Engineer: The surface to cover on peptidase M23 is a patch of strands and neighboring loops, with hydrophobic side chains among acidic ones.

The target is: MNRLMRHSVTALAAAAFAVGGLAGTAQAAPAAPSGGDPTLTDVYIWATGVNLRQHPTRNSNVLAVRSTYWLDAVCQKRGEYVHDPAVGGNSWWTAVQEFSGSDIAWVNNLYLRGGEKIAGVPDC

The starting nanobody is: QLQLVESGGGLVQAGGSLRLSCTASGSYLYIGWFRQGPGKEREFVAYIWNQVPLTYYADSVKGRFTISRDNAKNTLYLQMNSLKSEDTAVYYCAARENIKYGDYVWGKGTRVTVSS

Computed backbone of the complex, before any changes:
Amino acid sequence: MNRLMRHSVTALAAAAFAVGGLAGTAQAAPAAPSGGDPTLTDVYIWATGVNLRQHPTRNSNVLAVRSTYWLDAVCQKRGEYVHDPAVGGNSWWTAVQEFSGSDIAWVNNLYLRGGEKIAGVPDC
Amino acid sequence: QLQLVESGGGLVQAGGSLRLSCTASGSYLYIGWFRQGPGKEREFVAYIWNQVPLTYYADSVKGRFTISRDNAKNTLYLQMNSLKSEDTAVYYCAARENIKYGDYVWGKGTRVTVSS
């Protein structure tokens, strides 16, 4: 029984979920690159104030903070289990391409649309 | 400024092995190998992501070639086994810093000749 919550973030998340055109659905798996370039899957942060971190753990640097925001996902893997009383729990983290440069950032799937593990995002 | 320097090319007999290296002078999102055979267009061979353990291979090299990195040396490797005459090409190291906004940075290439 994981982390069913009643917090204010839940209310915001519910509204964002209902309105979002991609109702938490991760896109289909990226097509194999015909020219050698990877294709990334769009994923959506439904919550506010979500930390994008250096490693798939809360015990790592915050690289950016995003709210209700589309990101390009590279892959997903298990990391630190995160429990949020308002939302539930999740051990899956998604690696996303953060803005400029070569950096990869990690966000816990709790705060992404698409359920516990997002369909269309490959495993690391 | 990202720069790439390849080495390890040479002459090898069919069925043999060769290891290519590419040293990078900066950061990148993913890095890989392309090749151009005589009279052919440049084609993808393999790539690897810098910060996650993802690799991709062209179908023509799967099971024979292995891409890897040494993070301490910022060096990319291509281990080529079971070489065939059709593997004869100039092999280029290439990297991108960002999929949406950056162009590939290319090395000068290293020649591999597979003799029958």

Analyst: All structures and outcomes here are computed predictions, with no binding measurements behind them. Numbering runs sequentially along each chain, without an antibody scheme.

Engineer: What does Y to K at binder position 30 do?

Analyst: It ranks lower than the start. Binder Y30 hydrogen-bonds to target D37 and rests against P38, while the lysine variant has no reliable placement. The ring may matter more than a charge opposite the aspartate.

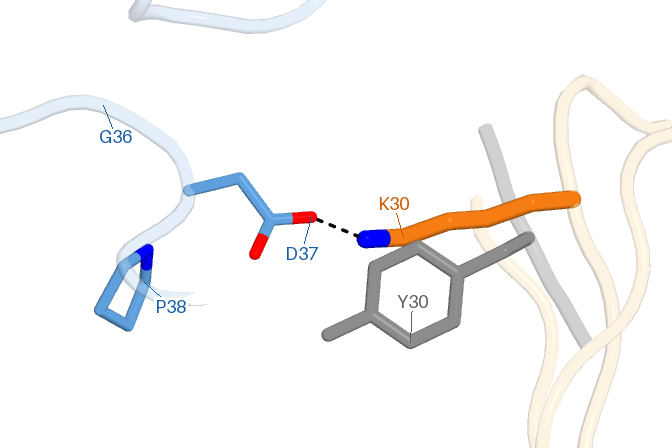
Y to K at position 30, with the old side chain gray, the new one orange, and target G36, D37 and P38 blue. In every panel, a dashed line is a polar contact in that particular model; the text counts only contacts that most of the models share.

Engineer: And E to L at position 97?

Analyst: It ranks about level, so the start remains the running best. Either side chain only grazes target G101 and S102.

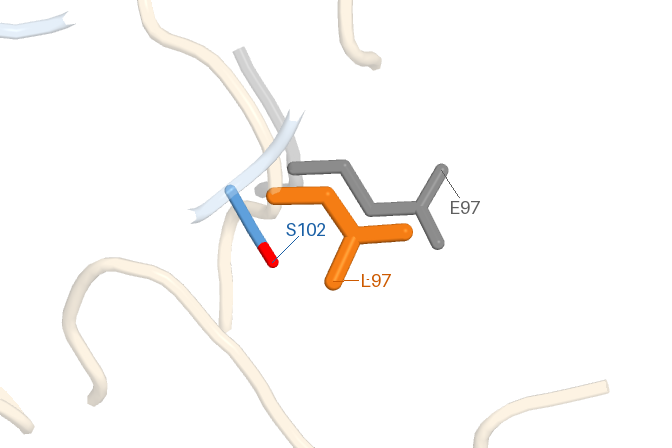
E to L at position 97, with target S102.

Engineer: Suppose that substitution comes with K to R at position 100.

Analyst: The pair scores above the start and becomes the running best. Position 100 trades a salt bridge with target D72 for packing against F99 and a hydrogen bond to the N2 backbone. Since leucine alone is neutral, arginine probably drives the gain, though the two may cooperate.

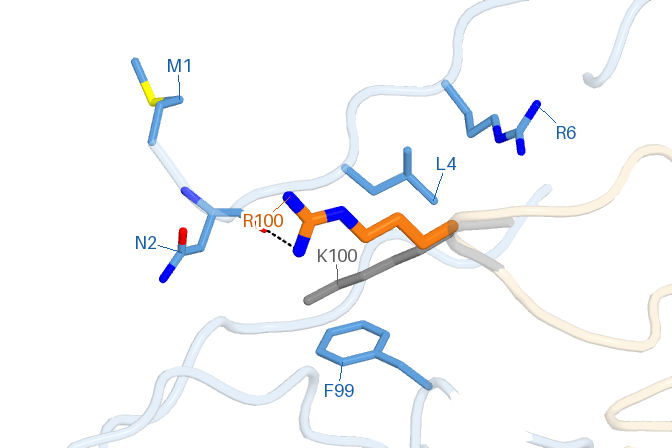
K to R at position 100, with target N2 and F99 and the old binder overlaid on the new pose.

Engineer: How about L to T at position 97 with N to Y at position 98?

Analyst: That variant is inferior by the score. Binder N98 hydrogen-bonds to the backbone of target F99, and after both changes no dependable pose emerges. Tyrosine may be too bulky, but its effect isn't isolated.

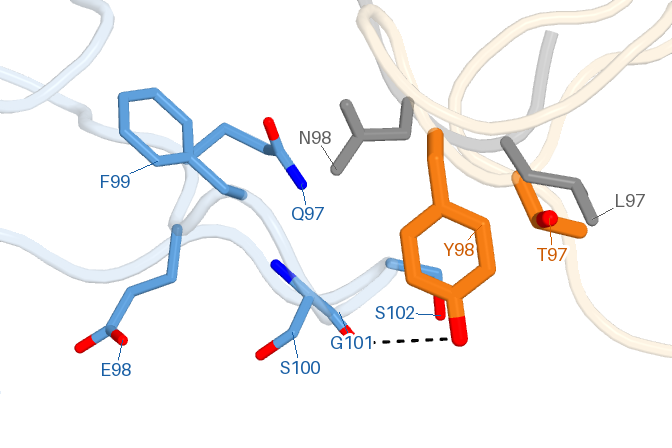
L to T at position 97 and N to Y at position 98, with target Q97 through S102.

Engineer: Y to D at position 101?

Analyst: Predicted affinity decreases. The tyrosine lies against target F99, whereas aspartate only brushes S100. The binder shifts, gaining contacts with target A32, G35 and G36 but losing one with C75. The gains apparently don't replace the aromatic packing.

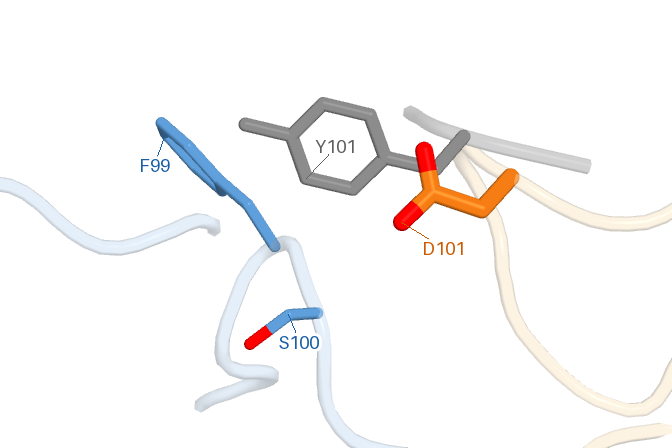
Y to D at position 101, with target F99 and S100.

Engineer: What about Y to T at position 47 plus W to L at position 49?

Analyst: It ranks far lower. Together the original rings cover target G36, P38, L40, V74 and I104, and the variant cannot be placed with confidence. Smaller side chains probably leave that largely nonpolar surface poorly covered.

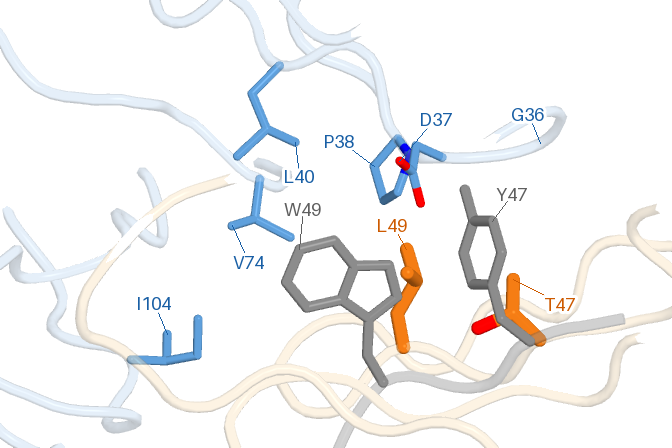
Y to T at position 47 and W to L at position 49, overlaid on the earlier pose, with target G36, P38, L40 and V74.

Engineer: G to P at position 102?

Analyst: Predicted affinity increases, and proline is carried forward. Neither residue keeps a steady contact with the target, but the pose shifts. The backbone of binder L97 now hydrogen-bonds to target S102, and binder N98 to the backbone of target G101. Proline may stiffen the loop in a useful shape.

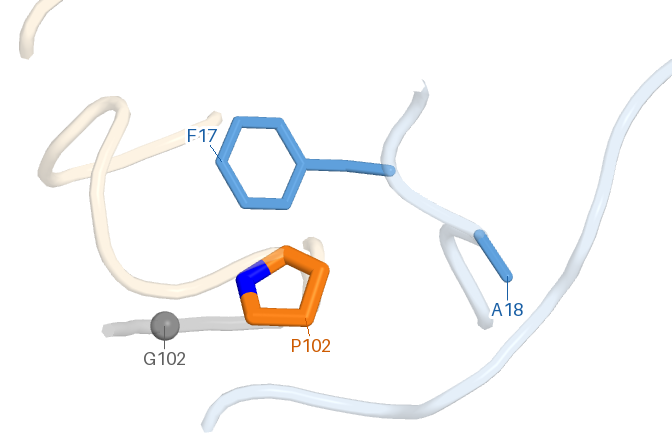
G to P at position 102, with target F17 and A18 and the old binder overlaid on the new pose.

Engineer: Take L to Y at position 54 with R to I at position 100.

Analyst: The variant scores far below the running best and has no reliable pose. Beforehand, binder L54 sits against target C75, while binder R100 only skims target Y69. Crowding by tyrosine or loss of the charge could be responsible.

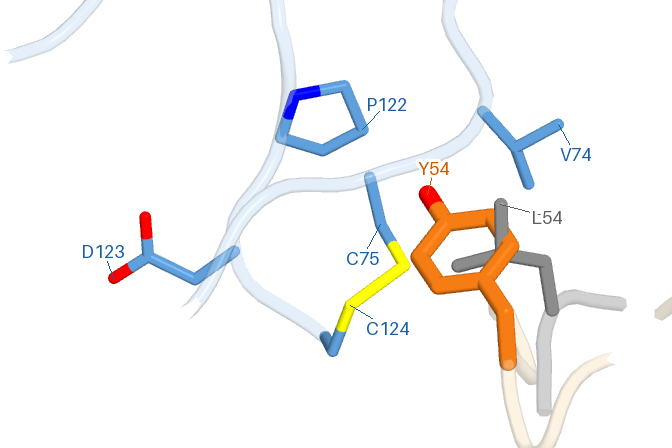
L to Y at position 54, with target V74, C75 and C124.

Engineer: W to F at position 49?

Analyst: The ranking hardly changes, and tryptophan stays. Phenylalanine keeps target P38 and V74 but loses L40, and binder Y47 leaves target G36 as the pose shifts. A smaller ring seems sufficient.

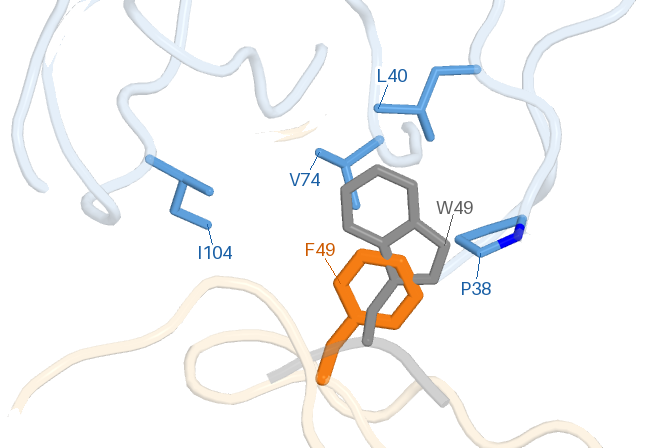
W to F at position 49, with target P38, L40, V74 and I104.

Engineer: And V to F at position 52 with N to H at position 98?

Analyst: Predicted affinity decreases sharply. In the running best, V52 meets target C75 and N98 bonds to the backbone of target G101; the variant finds no convincing placement. Either larger side chain might fit poorly.

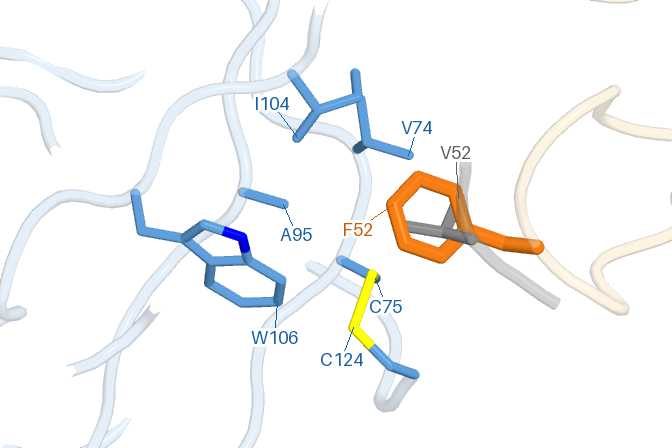
V to F at position 52, with target C75, W106 and C124.

Engineer: I to L at position 99, together with P to T at position 102?

Analyst: That ranks lower. In a shifted pose, leucine still touches target D72 and Q97, but the L40 contact and the backbone hydrogen bond to Q97 are gone. Position 102 still has no lasting contact. Altered branching or a looser loop could explain the drop.

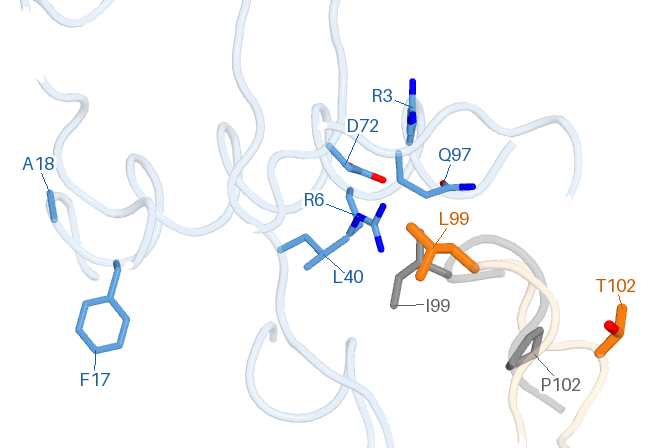
I to L at position 99 and P to T at position 102, with target residues including L40, D72 and Q97.

Engineer: What does Y to F at position 30 do?

Analyst: It scores about even, so tyrosine is retained. The pose moves, but both rings rest on target P38. Taken with the lysine variant, this suggests the ring matters more than the hydroxyl.

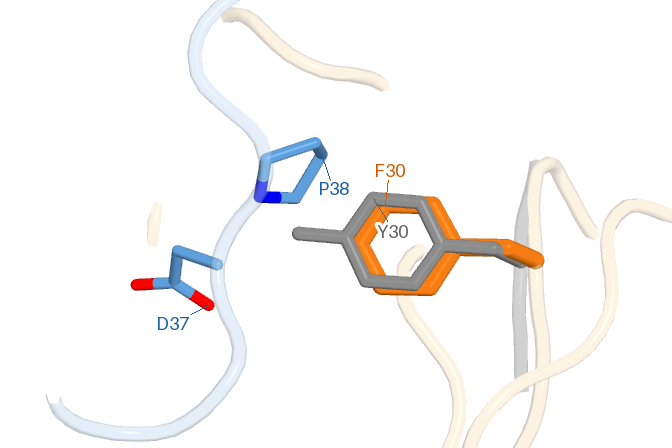
Y to F at position 30, with target D37 and P38.

Engineer: N to Q at position 98?

Analyst: It scores below the running best. The hydrogen bond to the backbone of target G101 gives way to glancing contacts with Q97 and F99 through G101. The extra methylene probably carries the amide past its partner.

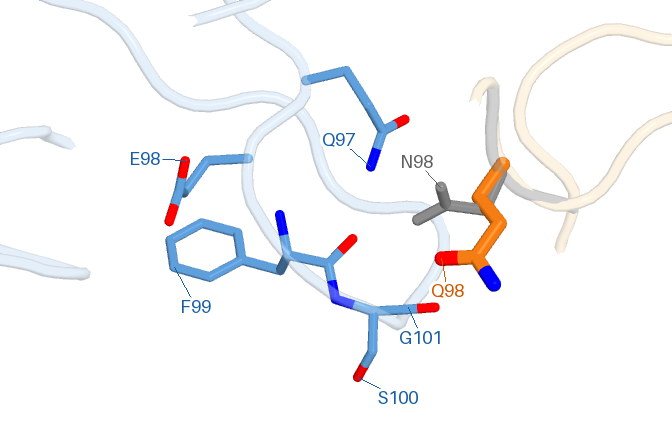
N to Q at position 98, with target Q97 through G101.

Engineer: Q to L at position 51?

Analyst: This is far inferior by the score. Glutamine hydrogen-bonds to target D103 and the I104 backbone, and also packs against I104. Leucine's side chain cannot form those bonds, which may be why no trustworthy pose appears.

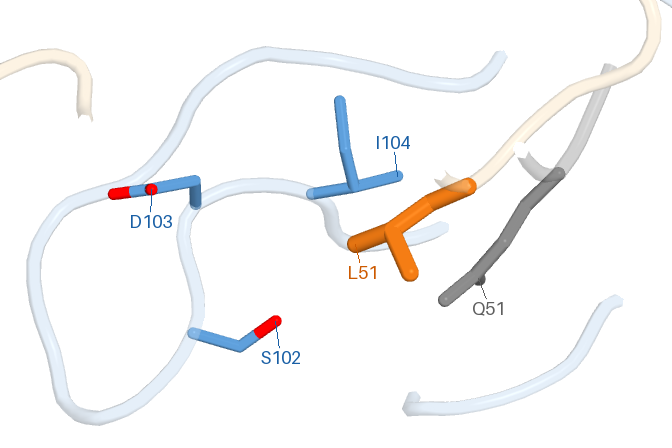
Q to L at position 51, with target S102, D103 and I104.

Engineer: N to R at position 50?

Analyst: It ranks far higher and becomes the running best. Asparagine has no stable contact, whereas arginine forms a salt bridge with target D103 and a hydrogen bond to the S102 backbone. The pose shifts and binder Q51 loses its bond to target D103, but arginine's reach and charge seem to more than compensate.

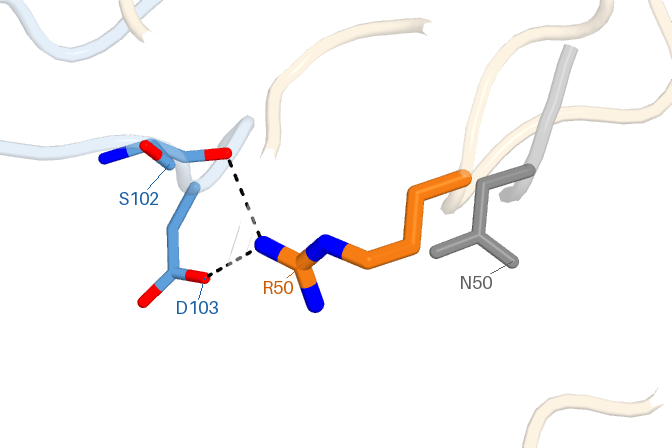
N to R at position 50, with target S102 and D103.

Engineer: How about N to S at position 98 with D to E at binder position 103?

Analyst: Predicted affinity decreases. Binder N98 bonds to the backbone of target F99 and G101, while serine only grazes Q97 and G101. Binder I99 also loses its backbone bond to target Q97. Neither acid at binder position 103 makes steady contact, so serine is the likelier cause, though that is unproven.

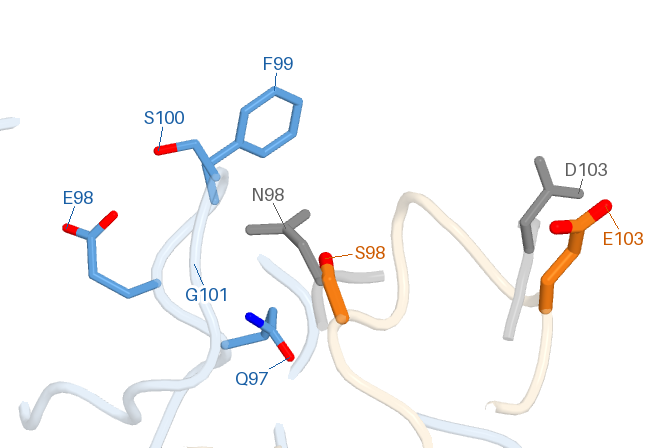
N to S at position 98 and D to E at position 103, with target Q97 through G101.

Engineer: L to K at position 29?

Analyst: The variant ranks far lower. Leucine leans on target Q97, and with lysine the binder has no reliable placement. A charge may be costly in that packed spot.

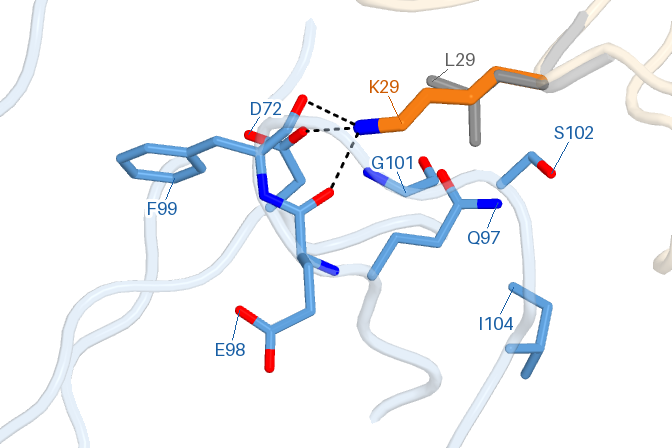
L to K at position 29, with target residues including D72, Q97 and I104.

Engineer: N to M at position 98?

Analyst: It is inferior by the score. Methionine lies against target S100 and G101 but lacks asparagine's hydrogen bonds to the F99 and G101 backbone. Packing appears to be a poor replacement for them.

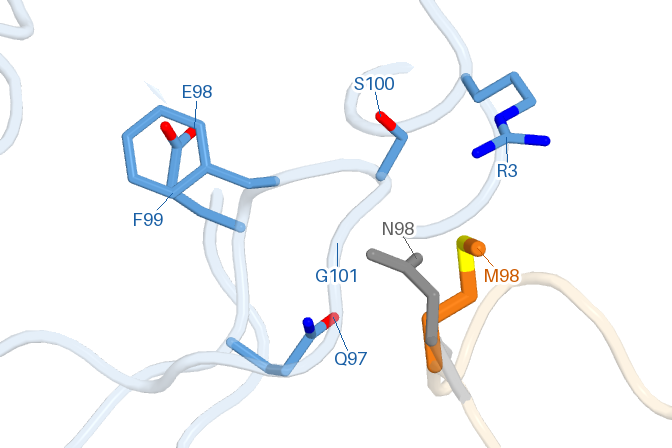
N to M at position 98, with target R3 and Q97 through G101.

Engineer: Which design is best overall?

Analyst: The one carrying N to R at position 50, E to L at position 97, K to R at position 100 and G to P at position 102. It ranks far higher than the start, with moderate confidence in its predicted interface.

Its sequence is: QLQLVESGGGLVQAGGSLRLSCTASGSYLYIGWFRQGPGKEREFVAYIWRQVPLTYYADSVKGRFTISRDNAKNTLYLQMNSLKSEDTAVYYCAARLNIRYPDYVWGKGTRVTVSS

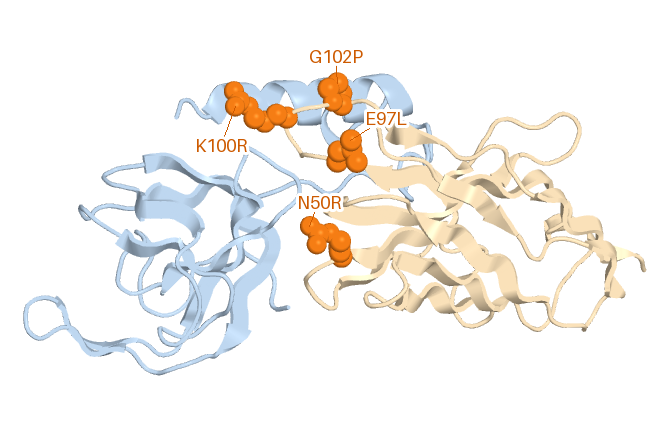
The final complex, with the target pale blue, the binder pale orange and the side chains that differ from the start as orange spheres.

Engineer: So what does this target want from a binder?

Analyst: The predictions favor aromatic rings at binder positions 30, 47 and 49, covering target G36, P38, L40 and V74. Phenylalanine is tolerated at 30 or 49, while position 47 is never varied alone. Aliphatic side chains complete the packing: binder L29 and I99 against target Q97, and binder V52 and L54 against target C75.

Along target F99 through I104, they favor precisely placed polar groups. Binder R50 pairs with target D103, and binder Q51 and N98 hydrogen-bond to the target's backbone. Binder P102 seems to help indirectly, and R100, alongside L97, is favored near target F99.

They disfavor lysine at binder position 29 or 30, leucine at 51, aspartate at 101, and every variant tried that replaces N98. Shrinking 47 and 49 together also fares badly, as does putting a ring at 52 or 54, although that evidence comes only from paired substitutions.